The target is 2-hydroxy-3-keto-5-methylthiopentenyl-1-phosphate phosphatase from unclassified Ignavibacteriota.

Target sequence: MSIKFDDIKVFCDFDGTVTLQDVGNELFKDVEDFEILNKLFIEEKLTIYEYWHKLCSKLPEGTSTEMIREQSRKFEIDPYFNSFVEFCQQNKIKLYIVSDGYDIYINEILGINNIKLPICSNKLLDKGTHLEPEFTYASESCNCYSANCKRNFVLNQSDENTLKIYIGDGYSDFCGAAHCDIIFAKKYLATYCNENSLPHYNFKSFFDVKRILEKKLNDNQFKKRNRATVDSNNAFKYE

Starting nanobody, numbered sequentially along the chain: DVQLQASGGGSVQAGGSLRLSCVASQNLSGFLSVGWYRQVPGSQRERVALIIIGQPTYAGSVEGRFTISRDNAKNSIYLQMNNLKPEDSAVYYCRARRRRNYWGQGTQVTVSS

Predicted complex (target, then binder):
């Protein structure tokens, strides 16, 4: 038995998913104490909020958002992402970026590739003498490894009649993906899905994602997942 | 592939100056960071000066005495070292980073008291 739906929405991670590299990590990798702070974060001895505040405080004095935009232009996106965006548009599939990264580099990278999409991300604020993170979509009730609560964004953009598709690769994607009907996963997200018996598709590029979704669309094989619907309804009750 | 050639090391008396140079085989604007590390035998390489996100940054032990710069037209990275101290004696390595690290062969700096 299939659950009915009226629309299809895709929620897509940015760093390491749309881009070939983890842009946030690569931009900050040479900042003083990066390896120590990153280790403490991975070992759960720092929250994501503490991690980014500490890391931003280590930026060279006078670092501006424009300097970060300049460096971000050096990162490449998946060569099939543009055609995937067009596929979504042509089929009235709403595509969202949900990212633990920062507005300034996400907007810049999408902009130089002539891509305009709705984005849920953190902000990096220029305070004149230093940069400061702002976690606009943070939720204290969310136990995800993310300053941006991707689960809450997925739910806020959806209702009971929405077929939800998640595309991601990392730890911050676990909660959001668990609430979606179709999951495309790489790396840590794929491992998580396997360990938790979550049905998913592995992918190397957006060519694979488009191919699979196009086939499902042509064959009328889109199907809501009962567990994702239950999990979404429960999250609303306790939020 | 990226190749880096470091030069300009030598011996100098304490209080003296040296200027290190590093020539890259590719345009420097393609790298996320460029700069200098140093290593004393038996120790790990330590950061001396880097250009990160277009901004110079320095280890505390060299701040105010060393100046990093680059010349994109010559694909070159420089380290001007002033008021040298015996503890600055080390092999100095230039480094450029994109997806991976690229290292120069090193140049010896020896500061005598």
């Amino acid at each position: 038995m299939s659950i009915k739906f009226d629309d299809i929405k895709v929620f897509c991670d940015f760093d390491g998913t749309v881009t070939l590299q983890d842009v946030g990590n690569e931009l900050f990798k040479d900042v003083e104490d990066f390896e120590i702070l990153n280790k403490l974060f991975i070992e759960e001895k720092l929250t994501i909020y503490e991690y980014w505040h500490k890391l931003c405080s280590k930026l060279p004095e006078g670092t501006s958002t424009e300097m970060i935009r300049e460096q971000s232009r050096k990162f490449e996106i998946d060569p099939y992402f543009n055609s995937f965006v067009e596929f979504c548009q042509q089929n009235k599939i709403k595509l969202y970026i949900v990212s633990d990264g920062y507005d300034i580099y996400i907007n810049e990278i999408l902009g130089i590739n002539n891509i305009k999409l709705p984005i849920c991300s953190n902000k990096l604020l220029d305070k004149g003498t230093h940069l400061e993170p702002e976690f606009t979509y943070a939720s204290e009730s969310c136990n995800c490894y993310s300053a941006n609560c991707k689960r809450n964004f997925v739910l806020n953009q959806s209702d009971e009649n929405t077929l939800k598709i998640y595309i991601g690769d990392g730890y911050s994607d676990f909660c959001g993906a668990a609430h979606c009907d179709i999951i495309f996963a790489k790396k840590y997200l794929a491992t998580y899905c396997n360990e938790n018996s979550l049905p998913h598709y592995n992918f190397k590029s957006f060519f694979d994602v488009k191919r699979i979704l196009e086939k499902k669309l042509n064959d009328n094989q889109f199907k809501k997942r009962n567990r994702a619907t239950v999990d979404s309804n429960n999250a609303f009750k306790y939020e | 592939d990226v190749q880096l050639q470091a030069s300009g090391g030598g011996s100098v008396q304490a209080g003296g100056s040296l200027r290190l140079s590093c020539v890259a085989s590719q345009n420097l604007s393609g790298f996320l960071s460029v700069g200098w590390y140093r290593q004393v035998p038996g120790s790990q390489r330590e950061r001396v000066a880097l250009i990160i996100i277009g901004q110079p940054t320095y280890a505390g032990s060299v701040e105010g005495r060393f100046t990093i710069s680059r010349d994109n037209a010559k694909n070159s990275i420089y380290l001007q070292m002033n008021n040298l101290k015996p503890e600055d004696s080390a092999v100095y390595y230039c480094r450029a980073r994109r997806r991976r690290n690229y290292w120069g062969q090193g140049t010896q700096v020896t500061v005598s008291s």

Every structure and binding effect described here is computed rather than measured.

The first step mutates the binder's serine 29 to arginine and arginine 97 to lysine. Predicted binding goes down sharply, and the starting design remains the parent. There, Ser29 in CDR1 hydrogen-bonds through its backbone to target Lys74. Arg97 in CDR3 forms salt bridges with target Glu26 and Asp30 and a hydrogen bond to the Glu26 backbone. Lysine keeps the charge but may not span these partners, although the variant has no reliable pose to confirm this.

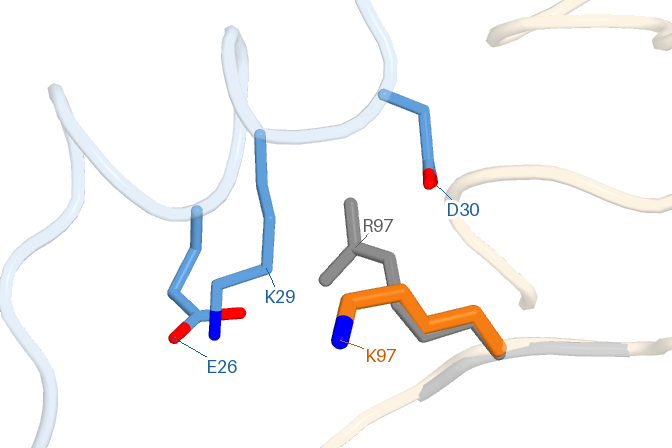
Arginine 97 to lysine, overlaid on the parent's pose near target Glu26, Lys29 and Asp30, with the old side chain gray, the new one orange and target residues blue. In every panel, a dashed line is a polar contact in that particular model; the discussion ignores those that don't recur across predictions.

Next come serine 33 to lysine and arginine 99 to tyrosine. The predicted outcome, compared with the parent, is a large loss. Ser33 in CDR1 hydrogen-bonds to target Asp30, while Arg99 in CDR3 rests against target Gln21. The variant's position is uncertain, but lysine may be too long for serine's place, however attractive the neighboring acid.

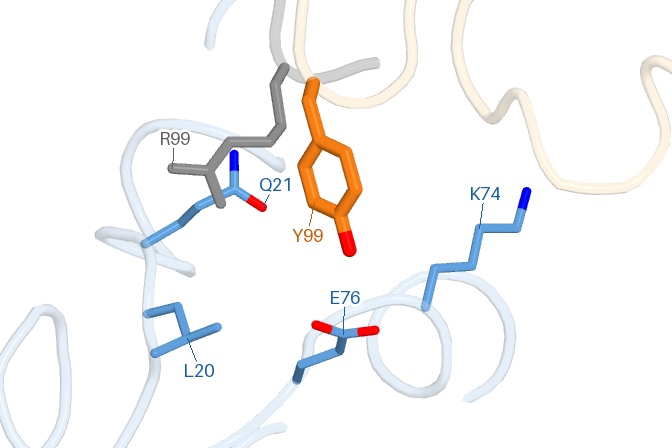
Arginine 99 to tyrosine, overlaid on the parent's pose near target Leu20, Gln21, Lys74 and Glu76.

With leucine 32 to tyrosine and leucine 50 to tyrosine, the modelled binder appears to bind much less tightly. In the parent, Leu32 in CDR1 lies against target Glu26 and Phe75, and Leu50 in CDR2 only grazes target Asp30. No dependable complex emerges, perhaps because one or both rings crowd the interface.

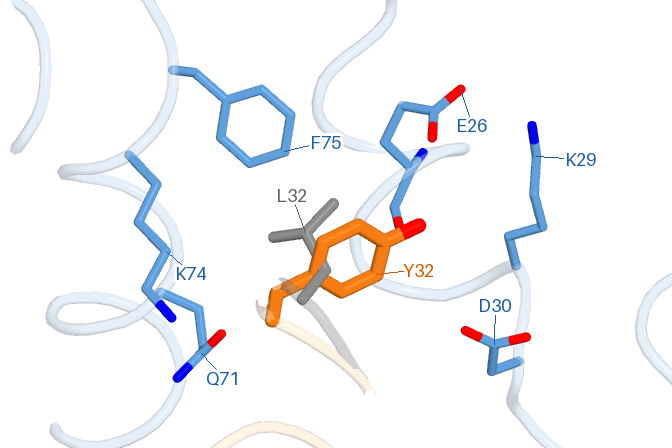
Leucine 32 to tyrosine, overlaid on the parent's pose near target Glu26, Lys29, Asp30, Gln71, Lys74 and Phe75.

With arginine 98 to histidine and arginine 99 to isoleucine, predicted binding goes up, and this variant becomes the parent. Arg98 only brushes target Glu26, whereas His98 settles against target Lys74. Ile99 keeps the contact with target Gln21 and adds one with Glu26. Shedding positive charge near Lys74 and packing more compact side chains could both help, but their contributions cannot be separated.

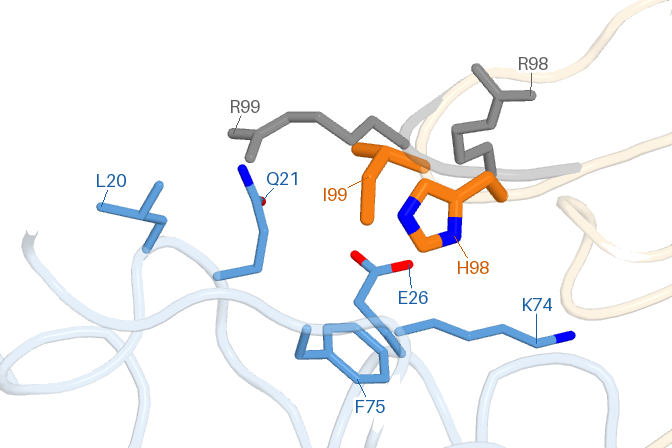
Arginine 98 to histidine and arginine 99 to isoleucine, with target Leu20, Gln21, Glu26, Lys74 and Phe75.

For serine 33 to tyrosine with isoleucine 99 to leucine, the computed outcome is a heavy loss against the new parent. The variant cannot be placed with confidence. Leucine might fit differently against target Gln21 and Glu26, but the more drastic mutation replaces Ser33's small hydrogen-bonding group with a ring. As with lysine earlier, space beside target Asp30 may be the problem.

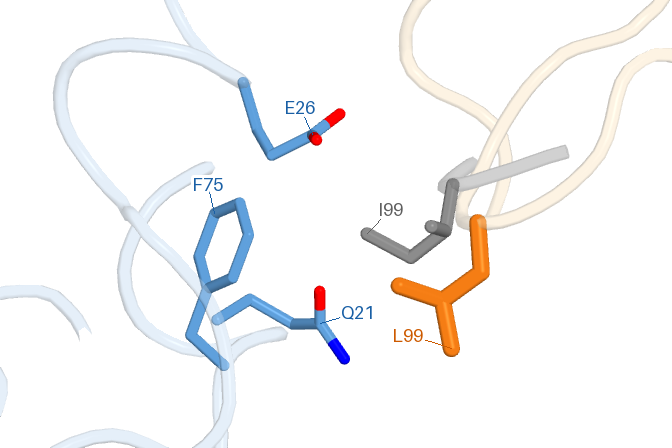
Isoleucine 99 to leucine, overlaid on the parent's pose near target Gln21, Glu26 and Phe75.

With arginine 97 to lysine and isoleucine 99 to serine, the binder is predicted to hold the target far less tightly. Lysine offers fewer hydrogen-bond donors to target Glu26 and Asp30, and serine offers little surface to replace Ile99's packing. Either could matter, and the model finds no trustworthy arrangement.

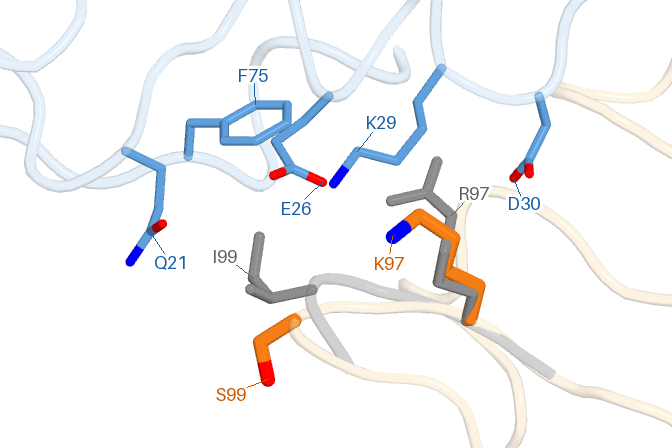
Arginine 97 to lysine and isoleucine 99 to serine, overlaid on the parent's pose near target Gln21, Glu26, Lys29, Asp30 and Phe75.

The following step changes leucine 50 to histidine and proline 56 to leucine, both in CDR2. Predicted binding falls steeply, leaving no well-defined pose. The parent's Leu50 and Pro56 make only glancing contact with target Asp30 and Pro60, respectively, so contacts do not explain the result. These residues may instead support the loop's shape.

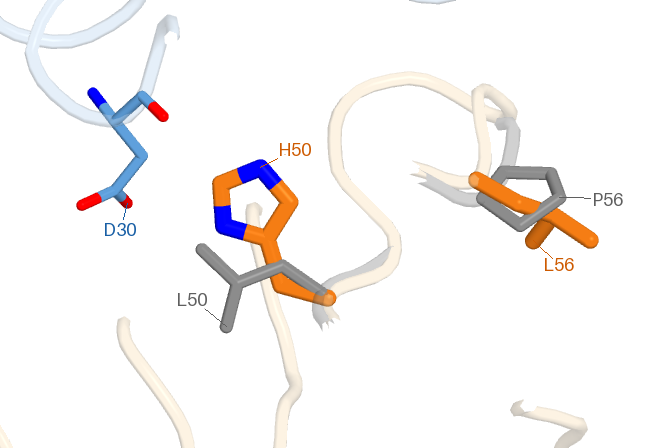
Leucine 50 to histidine and proline 56 to leucine, overlaid on the parent's pose near target Asp30.

For leucine 32 to methionine with isoleucine 99 to arginine, the predicted result is a large loss relative to the parent. Met32 keeps target Phe75 but trades Glu26 for Leu27. Arg99 merely skims target Gln21 and Glu76, giving up isoleucine's packing, and the binder's framework Arg47 loses its hydrogen bond to the target Asp30 backbone. This fits a preference for isoleucine over arginine at 99, though methionine may also contribute.

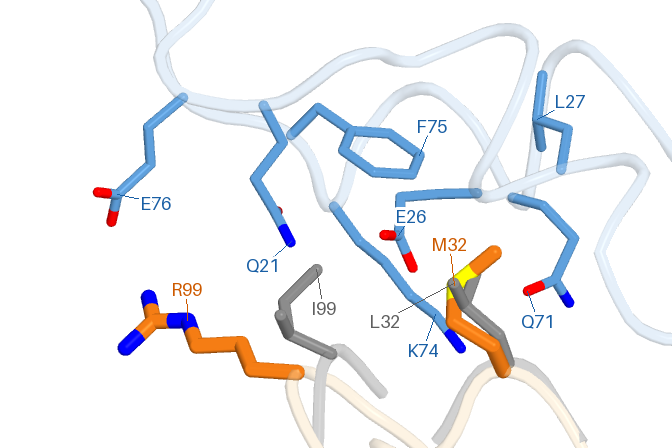
Leucine 32 to methionine and isoleucine 99 to arginine, with target Gln21, Glu26, Leu27, Gln71, Lys74, Phe75 and Glu76.

With leucine 32 to alanine and isoleucine 99 to proline, the binder appears much weaker in the prediction. Both original side chains lean on target Glu26, with Leu32 also reaching Phe75 and Ile99 reaching Gln21. The new contacts are uncertain, but alanine removes hydrophobic surface and proline may distort CDR3.

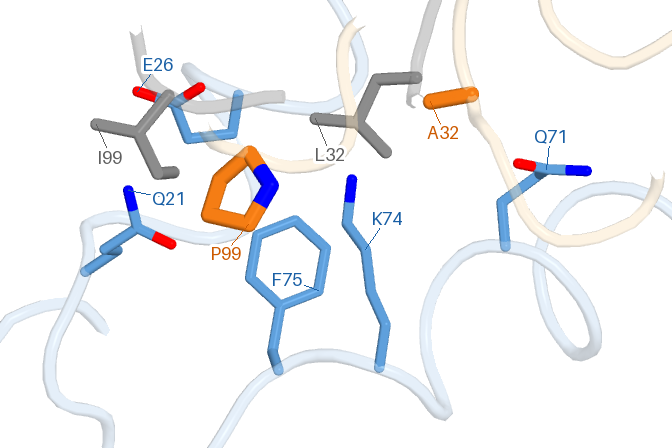
Leucine 32 to alanine and isoleucine 99 to proline, with target Gln21, Glu26, Gln71, Lys74 and Phe75.

With serine 29 to threonine and isoleucine 52 to tyrosine, predicted binding rises, and both mutations pass into the parent. In CDR2, Ile52 by now packs only against target Asp30. Tyr52 also covers target Val31, Leu59 and Pro60 and hydrogen-bonds to the Leu27 backbone, so a ring with a polar tip seems well suited here. Thr29 has no consistent target contact, and the binder's Gly30 replaces Ser29 and Phe31 as the backbone partner of target Lys74. Binder Leu32 shifts from target Glu26 and Phe75 to Leu27, and Leu50 now packs against Asp30. Tyrosine offers a plausible explanation, but it is not tested alone.

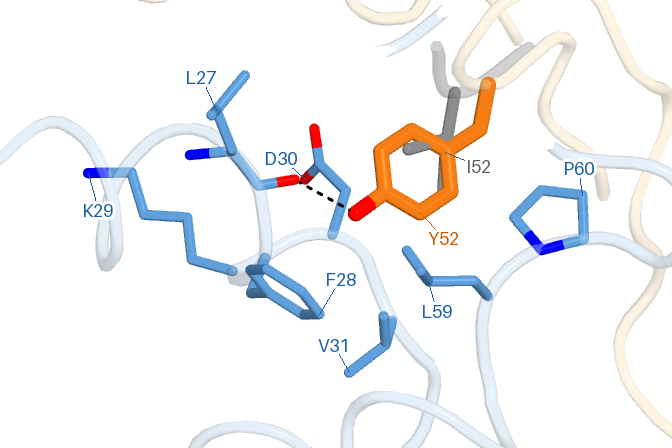
Isoleucine 52 to tyrosine, with target Leu27, Phe28, Lys29, Asp30, Val31, Leu59 and Pro60.

Leucine 32 to alanine with isoleucine 99 to phenylalanine gives a large predicted loss against this parent. Here Leu32 contacts target Leu27 and Gln71, while Ile99 contacts Gln21, Lys74 and Phe75. Alanine could leave a gap and phenylalanine could be too bulky, but the variant's placement is too uncertain to tell.

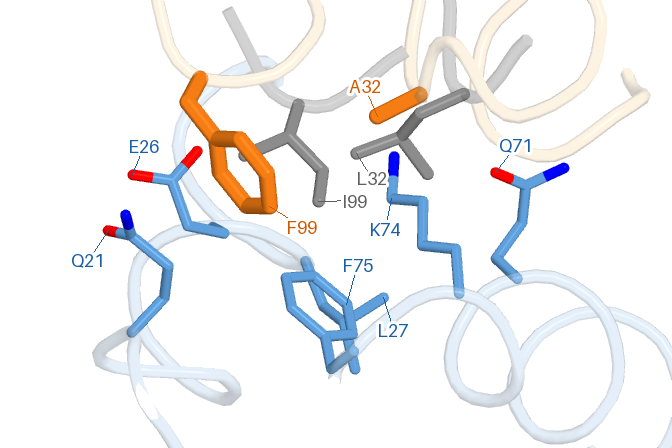
Leucine 32 to alanine and isoleucine 99 to phenylalanine, with target Gln21, Glu26, Leu27, Gln71, Lys74 and Phe75.

With tyrosine 52 to lysine and histidine 98 to isoleucine, the modelled binder appears to bind far less tightly. It has no convincing pose. Lysine would bring a charge to the nonpolar patch of target Val31, Leu59 and Pro60 that Tyr52 covers, while isoleucine removes the histidine ring lying against target Lys74.

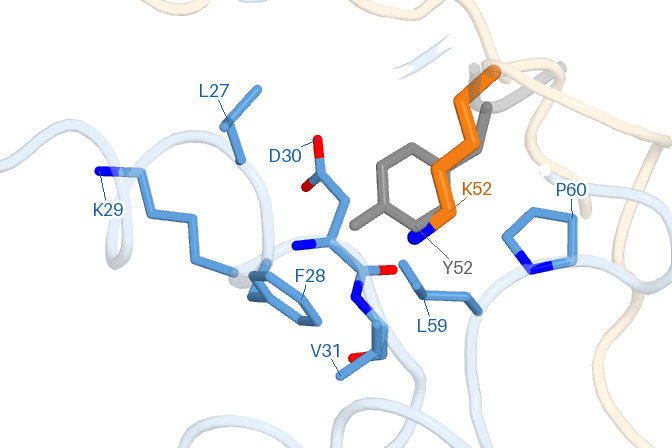
Tyrosine 52 to lysine, overlaid on the parent's pose near target Leu27, Phe28, Lys29, Asp30, Val31, Leu59 and Pro60.

When leucine 32 goes to tyrosine and arginine 95 to aspartate, predicted binding drops sharply, with no dependable complex. The parent's Arg95 in CDR3 forms a salt bridge with target Asp30, so aspartate would turn attraction into repulsion. Tyrosine may also fit poorly in Leu32's place beside target Leu27 and Gln71.

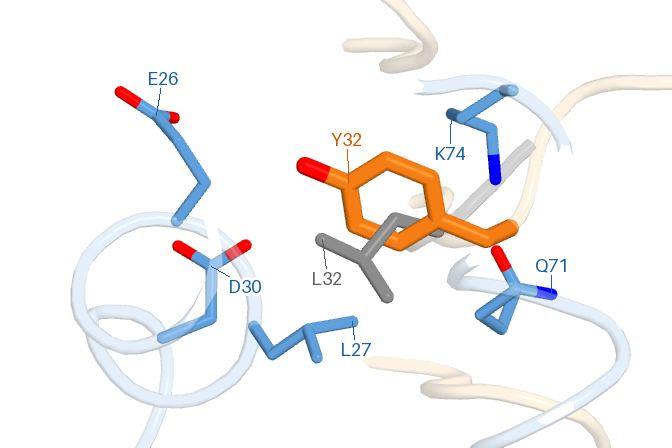
Leucine 32 to tyrosine, overlaid on the parent's pose near target Glu26, Leu27, Asp30, Gln71 and Lys74.

For phenylalanine 31 to asparagine with arginine 97 to lysine, the computed outcome is a large loss from the parent. The new contacts are unresolved. Phe31 in CDR1 only brushes target Gln71, whereas Arg97 bridges target Glu26 and Asp30. Lysine at 97 has now fared badly with three different companion mutations, which suggests, without proving, that charge alone cannot replace arginine's broad guanidinium group.

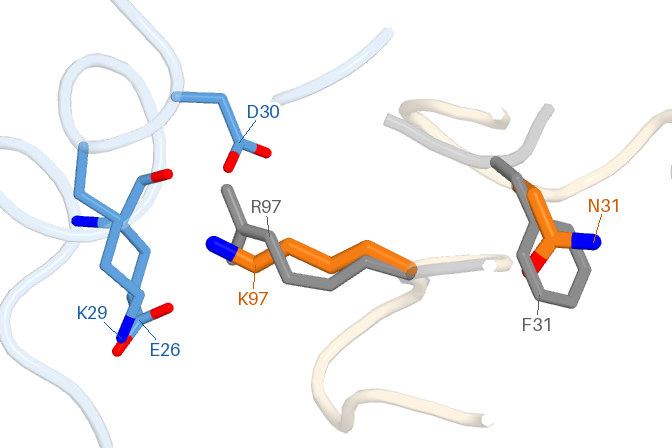
Arginine 97 to lysine and phenylalanine 31 to asparagine, overlaid on the parent's pose near target Glu26, Lys29 and Asp30.

The best design carries serine 29 to threonine, isoleucine 52 to tyrosine, arginine 98 to histidine and arginine 99 to isoleucine. It is predicted to bind far better than the start, with moderate confidence in its interface.

Final sequence: DVQLQASGGGSVQAGGSLRLSCVASQNLTGFLSVGWYRQVPGSQRERVALIYIGQPTYAGSVEGRFTISRDNAKNSIYLQMNNLKPEDSAVYYCRARHIRNYWGQGTQVTVSS

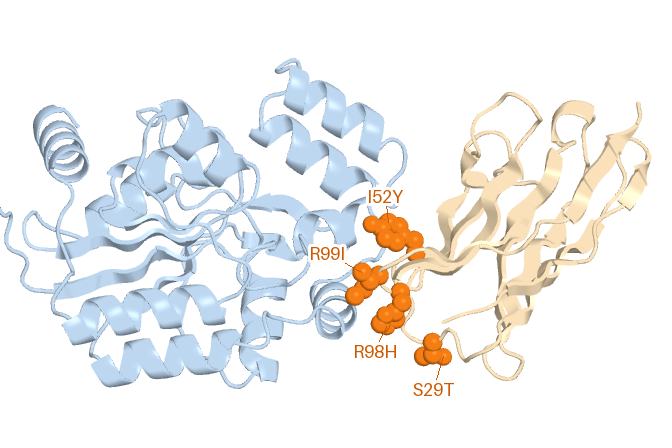
The whole final complex, with the target pale blue, the binder pale orange and side chains that differ from the start as orange spheres.

The predictions favor a binder organized around target Asp30 and Glu26. Binder Arg95 and Arg97 supply the salt bridges, despite the nearby positive charge of target Lys29, and a small Ser33 adds a hydrogen bond to Asp30. On one side, tyrosine at binder position 52 covers target Val31, Leu59 and Pro60, supported by binder Ile53 against target Thr63 and Met67. On the other, medium-sized hydrophobic side chains fit: binder Leu32 against target Leu27 and Gln71, and binder Ile99 against target Gln21, Lys74 and Phe75. The binder's His98 and Gly30 backbone also engage that lysine.

Because mutations come in pairs, the cautions are inferences. The predictions discourage lysine at binder positions 52 and 97, an acid at 95, long or bulky residues at 33, and rings at 50. They also discourage replacing Leu32 or Ile99, even with similar hydrophobic residues.